Biochemist: This site on the Primase C-terminal 1 domain-containing protein from Enterobacterales mixes greasy side chains with charges of both signs. How does a binder cover the former without stranding the latter away from water?

The target is: MDKRALDYFNTHLPYKPYCTDDLHVGLRILPQAQALLKRYIQPNPPHAMSVLAFDLDYQGGAIGWDDYNAPPFNISAMNRKNAHAHGFYCVKTAIRTAPDGSIKALKYAAAIERALCLKLNADPRYGGLICKNPNHADWQVTQWRAEPYTLDELADYVDLSASPAPIIDLNYGLCRNCTIFEKTRQWAYKAIKRGWPDLPQWFEACFDRALAYNLQFPAPLGENEVKAIARSISKWTYQRFNASEFSRIQAIRGAKGGRKANNWHEAGVLGGKISHGGGRPIVARSIEQLKPWEALGISRRMYYYRKQKGIL

The starting 63-residue minibinder is: MEYEKLFREYLRAGDEAFSSAYNFDDDDDYDPFYDENNPAVREFLKALAKLLLFKEEQKEKER

Backbone model:
Amino acid sequence: MDKRALDYFNTHLPYKPYCTDDLHVGLRILPQAQALLKRYIQPNPPHAMSVLAFDLDYQGGAIGWDDYNAPPFNISAMNRKNAHAHGFYCVKTAIRTAPDGSIKALKYAAAIERALCLKLNADPRYGGLICKNPNHADWQVTQWRAEPYTLDELADYVDLSASPAPIIDLNYGLCRNCTIFEKTRQWAYKAIKRGWPDLPQWFEACFDRALAYNLQFPAPLGENEVKAIARSISKWTYQRFNASEFSRIQAIRGAKGGRKANNWHEAGVLGGKISHGGGRPIVARSIEQLKPWEALGISRRMYYYRKQKGIL
Amino acid sequence: MEYEKLFREYLRAGDEAFSSAYNFDDDDDYDPFYDENNPAVREFLKALAKLLLFKEEQKEKER
């Protein structure tokens, strides 16, 4: 059996995916090896989207792509009991959802995702944050196409110039608001580090980003609901992580370096941030291999915070 | 409305989790919400699961 599509899905998972066997017991964040054993998994990391996921909530959904003349899924995961499925398209060049990504590319991907949802008659209310894990034996899994798609290849199956009226959902954005909140907050945590002159401008940045994420849904959140999400994120991120706090942290690091006889290697610690990029391979230096933060039961980031403050 | 209450609690739990992950040194590529050893992250995960479960229960009612 050709497993290239499944291999693509698995090599593009988050470092520690959200996962669960049963939502009634909650969600976990586990290393990939353990998360791959769960019935449900997060398919995309917070900084990039390599998989477009659709909920085919109808009998025969796993072959719905054929019925609707949509592109073949790379993978479908079918519930054997009711024949409903999740369908996945693997995207050859991941869409960056972190601040380093193109907003134009994000909007293009969103338009394609929305159009495919409509074409497949997929559930327009599906949020896409977690999906059926195609590695789990509970699902009937089919790999229809081995190679990832480009966005242009997917776009050839839909009419992006069509502008169907949005589906109005009077019951709020059921879980779609979770997806928008999740993507916007994760973007905001990194984007605020660039510094912003005031809260209104930061709010507008958060709002524009949240609106861009809202484009993926045929049943989008109302603008006031998106605004409320952006208001919440912008207010608490601005209050806790403003430019003065960032400058104060940098001054503390400089002062410690100076007290240690001003070694150039300590001054270069700021430059070392490149070596710890979010999507970077986990082949790490000796300290990273030892993972002292795991022994303390804290995050890697909290470990370095405590070390900086001298409270380890 | 019950969903609004669940979503406000989700937002509040997110704020608490974010504040506990205060950025300290460099542009760390790890999202602080990926550390379930943090009690605030565990509360956030519970709130998120409740919202996802609410949607699944709404789907069942609509069938």
């Amino acid at each position: 059996m050709d497993k290239r599509a499944l291999d693509y899905f698995n090599t593009h998972l988050p470092y520690k995916p959200y996962c669960t066997d049963d939502l009634h017991v909650g969600l976990r964040i586990l290393p990939q090896a353990q998360a791959l054993l769960k019935r449900y998994i997060q398919p995309n990391p917070p900084h990039a989207m390599s998989v477009l996921a659709f909920d085919l909530d109808y009998q025969g959904g796993a072959i719905g792509w054929d019925d609707y003349n949509a592109p073949p899924f790379n993978i479908s995961a079918m519930n054997r009991k009711n024949a409903h499925a999740h369908g996945f398209y693997c995207v050859k060049t991941a869409i960056r959802t972190a601040p380093d990504g193109s907003i134009k590319a994000l909007k293009y991907a969103a338009a394609i995702e929305r159009a495919l949802c409509l074409k497949l008659n997929a559930d327009p209310r599906y949020g896409g944050l977690i999906c059926k894990n195609p590695n789990h034996a509970d699902w009937q899994v089919t790999q229809w196409r081995a190679e990832p798609y480009t966005l242009d290849e997917l776009a050839d199956y839909v009419d992006l110039s069509a502008s169907p009226a949005p589906i109005i959902d009077l019951n709020y954005g059921l879980c779609r608001n979770c997806t928008i909140f999740e993507k916007t907050r994760q973007w905001a945590y990194k984007a605020i580090k660039r510094g912003w002159p005031d809260l209104p401008q930061w709010f507008e940045a958060c709002f524009d980003r949240a609106l861009a994420y809202n484009l993926q849904f045929p049943a989008p959140l109302g603008e006031n609901e998106v605004k409320a999400i952006a208001r919440s994120i912008s207010k608490w991120t601005y209050q806790r992580f403003n430019a003065s706090e960032f400058s104060r942290i940098q001054a503390i690091r400089g002062a410690k370096g100076g007290r240690k006889a001003n070694n150039w290697h300590e001054a270069g610690v700021l430059g070392g941030k490149i070596s710890h990029g979010g999507g970077r391979p986990i082949v790490a230096r000796s300290i990273e291999q030892l993972k002292p933060w795991e022994a303390l039961g804290i995050s890697r980031r909290m470990y370095y915070y405590r070390k900086q403050k001298g409270i380890l | 409305m019950e969903y609004e209450k669940l979503f406000r609690e989700y937002l509040r739990a997110g704020d608490e989790a974010f504040s506990s992950a205060y950025n300290f040194d460099d542009d760390d590529d790890y999202d602080p919400f990926y550390d379930e050893n943090n009690p605030a992250v565990r509360e956030f995960l519970k709130a998120l699961a409740k919202l996802l479960l609410f949607k699944e229960e709404q789907k069942e009612k609509e069938r």

Structural biologist: Every structure and outcome here is computed, and none is measured. The binder has two helices joined by a loop. Each variant is compared with the template, the best design so far. In each contact, the binder's residue comes first and the target's second.

Biochemist: In helix 1, L11 touches target F181; in helix 2, F54 touches L174. Does binding rise after L11F and F54Y?

Structural biologist: No, it is predicted to fall. F11 adds I229 and S232, but Y54 loses steady contact and the binder shifts. Either mutation could be responsible.

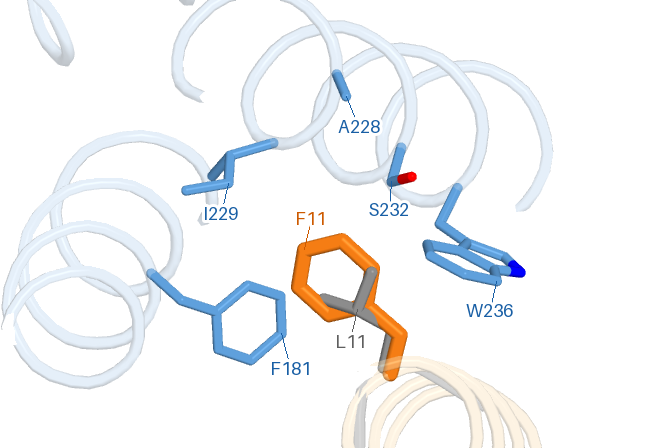
L11F near target F181, I229 and S232, with the old side chain gray, the new orange and target residues blue. Throughout, dashed lines are the polar contacts of just the one model drawn; the discussion ignores those that don't recur across predictions.

Biochemist: F7 touches target N177 and I229, while Y22 grazes Y189 and R240. Do F7I and Y22L damage the interface?

Structural biologist: Yes, predicted binding suffers. L22 settles against both neighbours, but I7 keeps only N177, perhaps lacking the ring's reach.

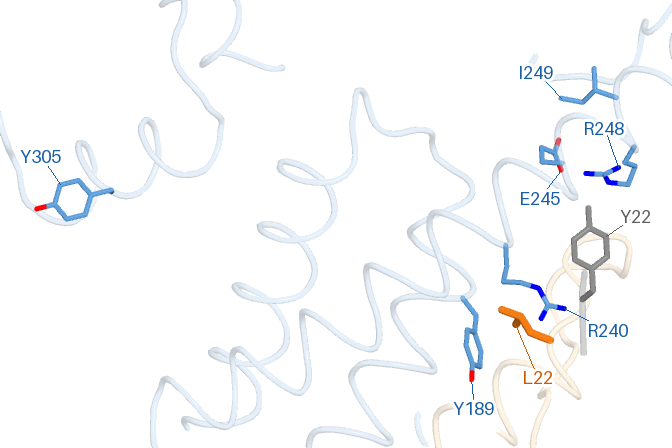
Y22L near target Y189 and R240.

Biochemist: E4 hydrogen-bonds to target Y172, and F24 has no steady partner. With E4L and F24L, is the binder less sticky?

Structural biologist: No, it is modelled as about equally sticky. L4 releases Y172 while L24 engages F241 and K193, possibly an even trade. The template stays.

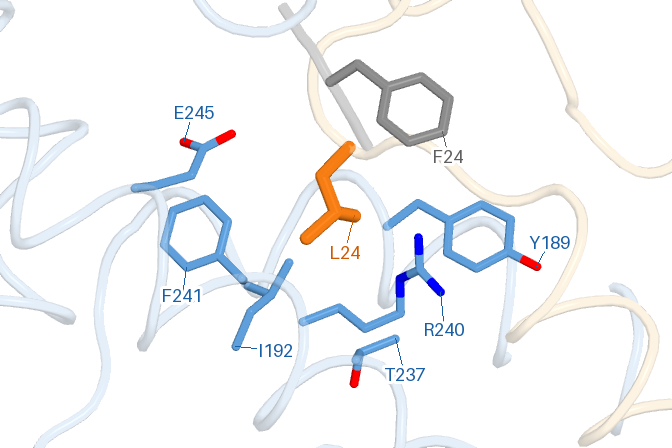
F24L near target Y189 and F241, with the old binder overlaid on the new pose.

Biochemist: F18 lies against target Y189, W236 and T237; S19 brushes R240. Does binding rise after F18M and S19R?

Structural biologist: No, predicted binding stays roughly flat, so neither is kept. M18 meets F181, R185 and W236, and R19 also meets W236. Methionine may be a passable hydrophobic substitute.

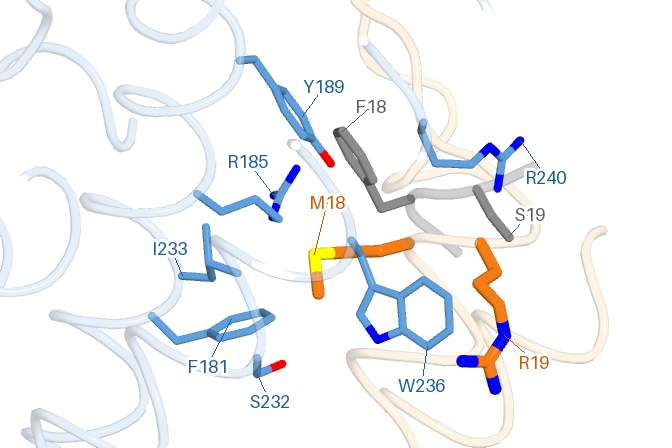
F18M and S19R near target F181, W236 and R240.

Biochemist: N23 has no steady partner, while L45 nestles against target Y18, L27 and I29. Do N23K and L45G harm the interface?

Structural biologist: Yes, binding is expected to suffer. K23 stays unengaged, and G45 offers only a backbone hydrogen bond to L27. Lost hydrophobic packing is the likely cost.

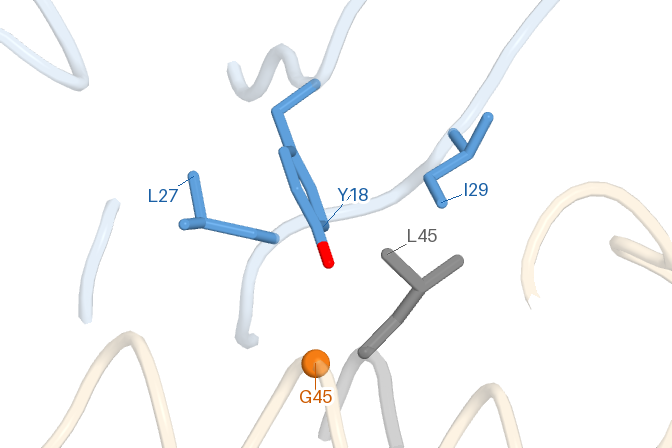
L45G near target Y18, L27 and I29.

Biochemist: E4 hydrogen-bonds to target Y172, and G14 scarcely reaches W236. With E4D and G14R, is the binder less sticky?

Structural biologist: No, it is predicted to be stickier and becomes the template. D4 nearly releases Y172, but in a shifted pose R14 hydrogen-bonds to N177 and rests on F181. Arginine's long stem and polar tip plausibly suit that pair, though neither mutation is tested alone.

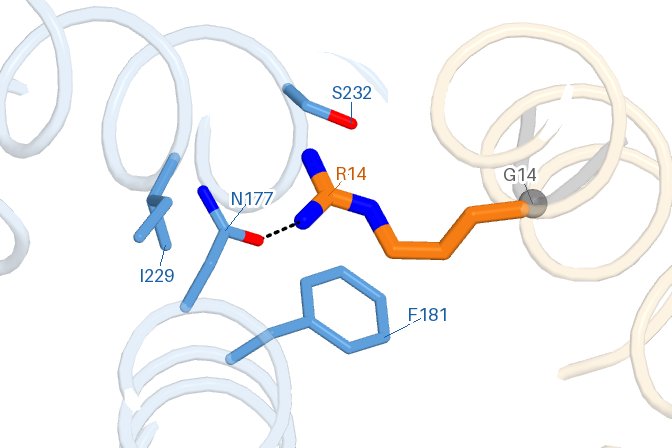
G14R near target N177 and F181, with the old binder overlaid on the new pose.

Biochemist: F7 now touches target Y172 and N177; L52 touches L23 and C175. Does binding rise after F7Y and L52M?

Structural biologist: No, predicted binding falls sharply. Y7 moves to L174, M52 trades C175 for I130, and binder R14 loses both partners. The rearrangement may matter more than either side chain alone.

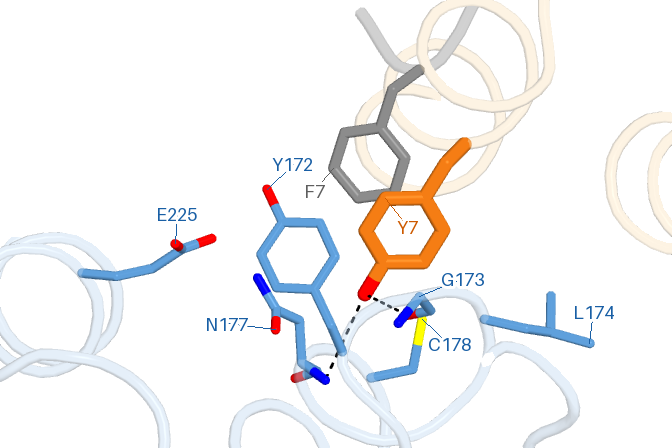
F7Y near target Y172, L174 and N177.

Biochemist: F18 sits among target F181, Y189, I233 and W236; D31 pairs with R185 and hydrogen-bonds to Q186. Do F18Y and D31Y damage the interface?

Structural biologist: Yes, modelled binding suffers. Binder Y18 hydrogen-bonds to I233's backbone, but Y31 only skims the target. Losing the salt bridge probably contributes.

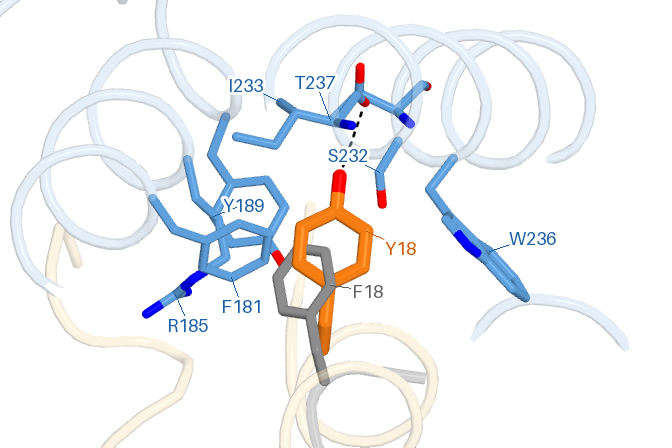
F18Y near target Y189, I233 and W236.

Biochemist: D29 touches target Y15, and D31 holds R185 and Q186. With D29I and D31N, is the binder less sticky?

Structural biologist: Yes, less sticky in the prediction. I29 merely brushes Y15, and N31 brushes Q186. Asparagine is about aspartate's size, which suggests that charge matters here.

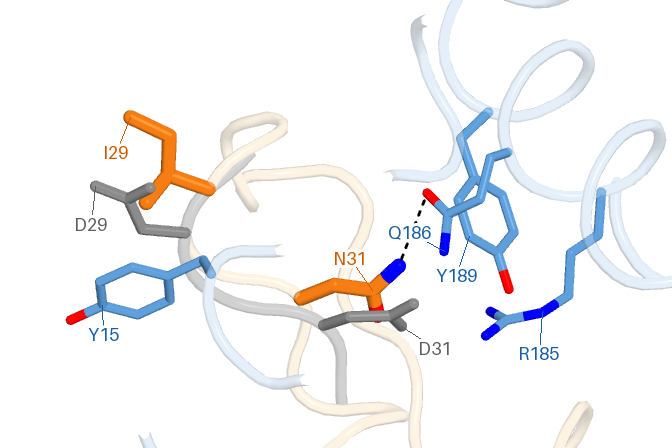
D31N and D29I near target Y15, R185 and Q186.

Biochemist: Y34 hydrogen-bonds to target E182 and R185; E36 pairs with R28. Does binding rise after Y34L and E36D?

Structural biologist: No, computed binding falls. D36 keeps the salt bridge. L34 touches I29 and bonds to K16 through its backbone, which probably cannot replace tyrosine's hydrogen bonds.

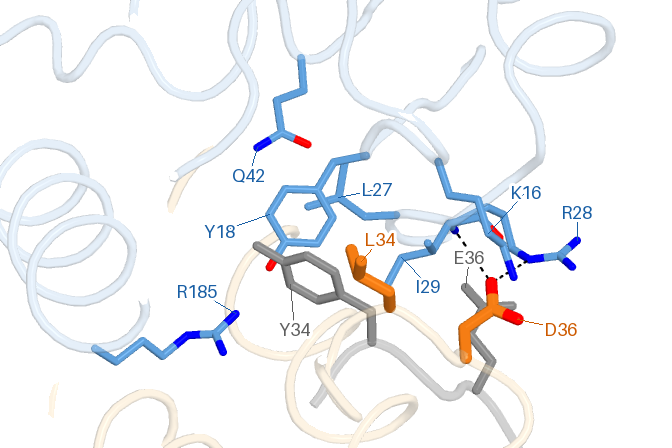
Y34L and E36D near target K16, R28 and I29.

Biochemist: R14 engages target N177 and F181, and F18 fills the aromatic patch around W236. Do R14K and F18G hurt the interface?

Structural biologist: Yes, binding is predicted to suffer. K14 retains only F181, and G18 hardly reaches W236, presumably leaving the patch uncovered.

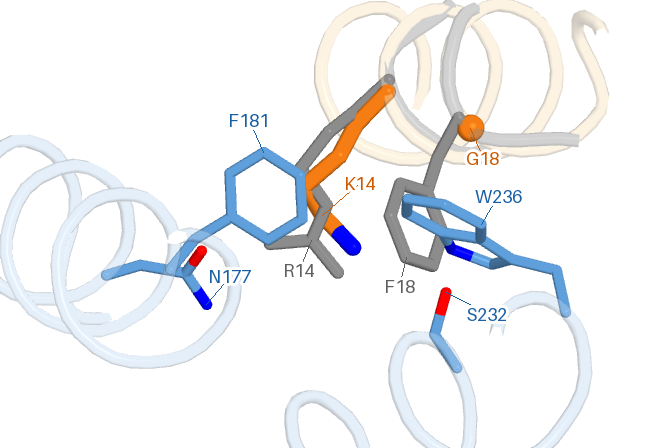
F18G and R14K near target N177, F181 and W236, with the old binder overlaid on the new pose.

Biochemist: D25 grazes target K193; E36 holds R28 and I29's backbone. With D25R and E36K, is the binder less sticky?

Structural biologist: Yes, it is expected to be. R25 still only grazes K193, and K36 loses both bonds. Positive side chains likely suit these positive neighbours poorly.

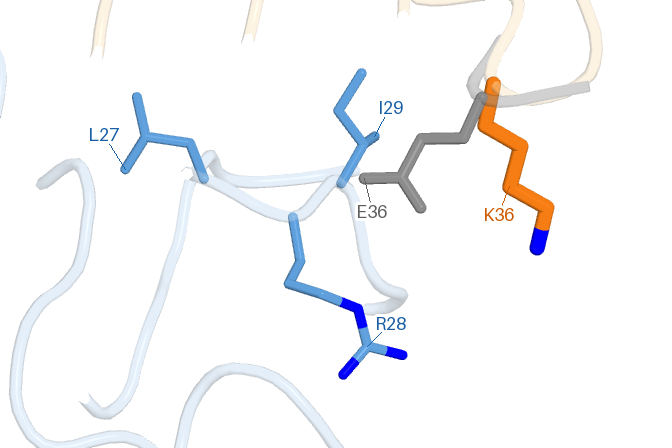
E36K near target R28 and I29.

Biochemist: F18 occupies its aromatic patch, and F24 now covers target Y189, I192 and F241. Does binding rise after F18S and F24K?

Structural biologist: No, predicted binding drops. S18 keeps W236 and makes backbone hydrogen bonds, while K24 disengages. Polar replacements probably bury too little greasy surface.

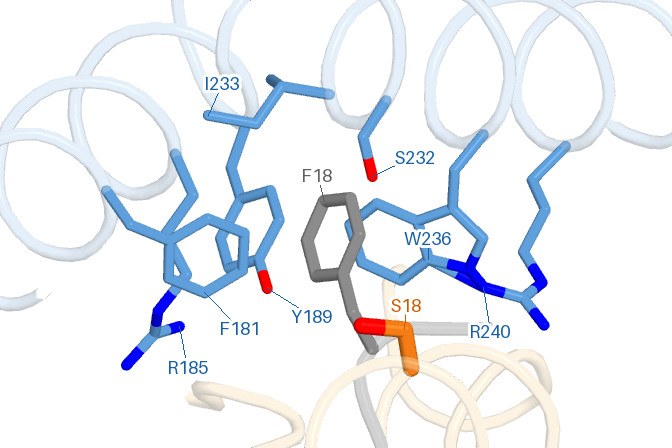
F18S near target F181, Y189 and W236.

Biochemist: S19 touches target W236 and R240; F33 touches F181 and R185. Do S19R and F33M damage the interface?

Structural biologist: No, predicted binding benefits, and both enter the template. R19 keeps W236, M33 keeps R185, and binder Y22 gains Y189 and R240. S19R brings no net gain alongside F18M, so flexible M33 may help the loop settle, but the credit is uncertain.

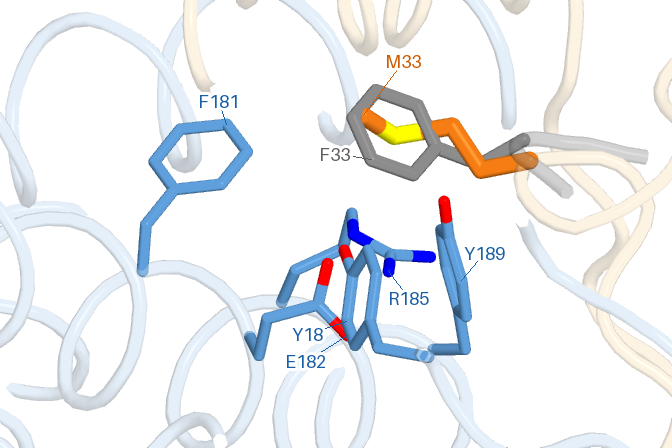
F33M near target F181 and R185.

Biochemist: R14 holds target N177 and F181, and L51 touches L174. With R14K and L51V, is the binder less sticky?

Structural biologist: Yes, it is modelled as less sticky. K14 drifts toward E182 and Q186, and V51 loses contact. Both replacements may lack the necessary reach.

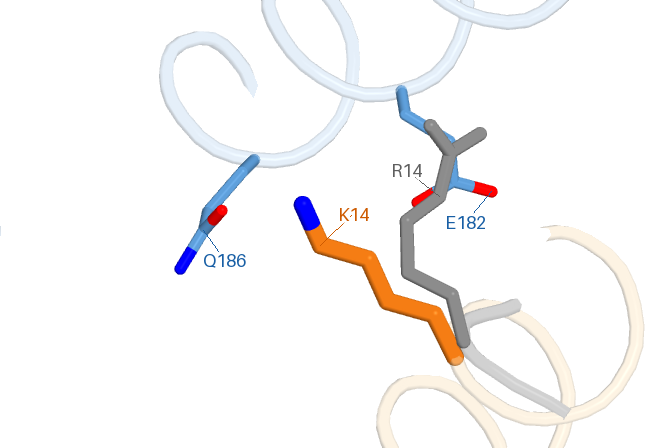
R14K near target E182 and Q186, with the old binder overlaid on the new pose.

Biochemist: Y3 hydrogen-bonds to target Y172's backbone; F7 touches Y172 and N177. Does binding rise after Y3R and F7Y?

Structural biologist: Yes, predicted binding rises, and this becomes the template. R3 hydrogen-bonds to N171 and touches L174. Y7 lies against Y172 and L174 while hydrogen-bonding to N177 and E225. Since F7Y fares badly with L52M, the hydroxyl's value apparently depends on the surrounding sequence and pose.

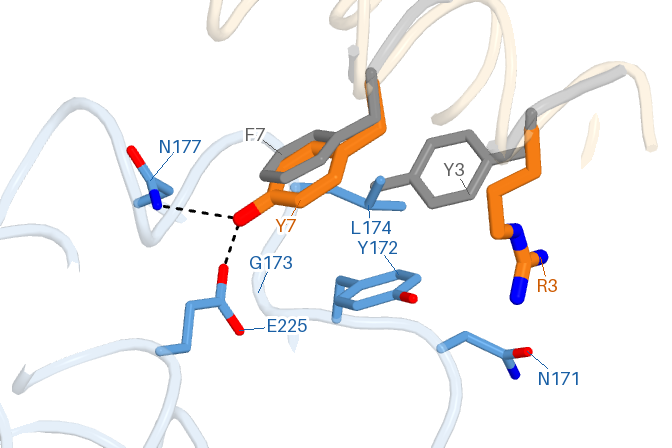
F7Y and Y3R near target N171, N177 and E225.

Biochemist: E36 holds target R28 and I29's backbone, while K55 pairs with D123. Do E36D and K55V damage the interface?

Structural biologist: Yes, computed binding suffers. D36 keeps its salt bridge but loses the backbone bond, and V55 moves to Y172. Giving up D123 plausibly contributes, though E36D appears in both of its variants with a loss.

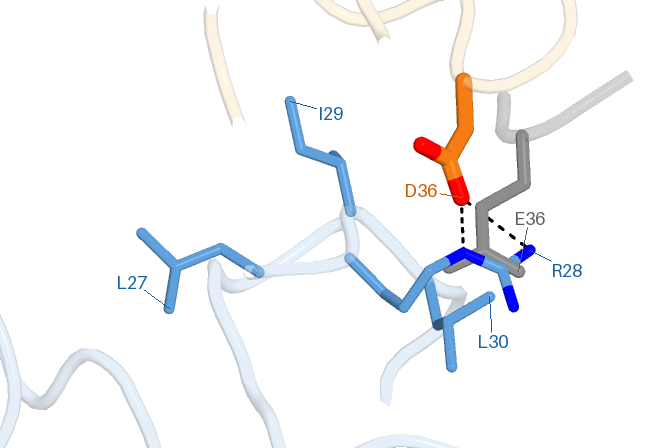
E36D near target R28 and I29.

Biochemist: Which design is best overall?

Structural biologist: The one carrying Y3R, E4D, F7Y, G14R, S19R and F33M. Its predicted binding is far better than the start's, and its interface is modelled with confidence.

Its sequence is: MERDKLYREYLRARDEAFRSAYNFDDDDDYDPMYDENNPAVREFLKALAKLLLFKEEQKEKER

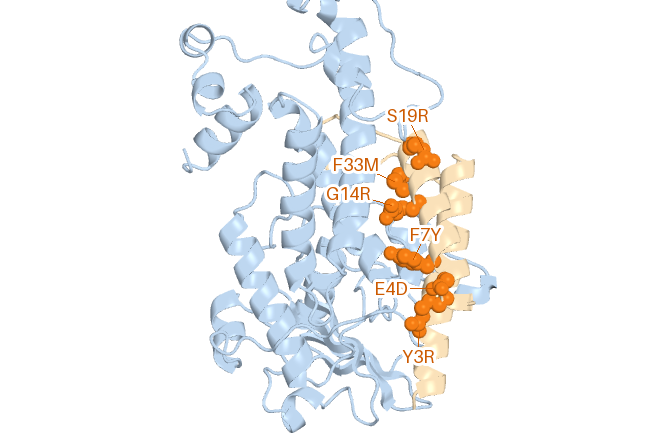
The final complex, with the target pale blue, the binder pale orange and side chains that differ from the start as orange spheres.

Biochemist: So what does this target want?

Structural biologist: With the caution that mutations come in pairs, the predictions favor side chains on helix 1 that both pack and hydrogen-bond: binder R3, Y7, Y10 and R14, around target N171, N177 and F181. They favor large hydrophobic residues at binder positions 18 and 24 near target Y189, and leucines along helix 2 at 45, 48, 51 and 52.

The favored polar contacts are binder Y34 with target E182, acidic D31 and E36 with target R185 and R28, and basic K55 with target D123. The predictions argue against tiny residues at binder positions 18 or 45, lysine at 14, and neutralizing or reversing those paired charges.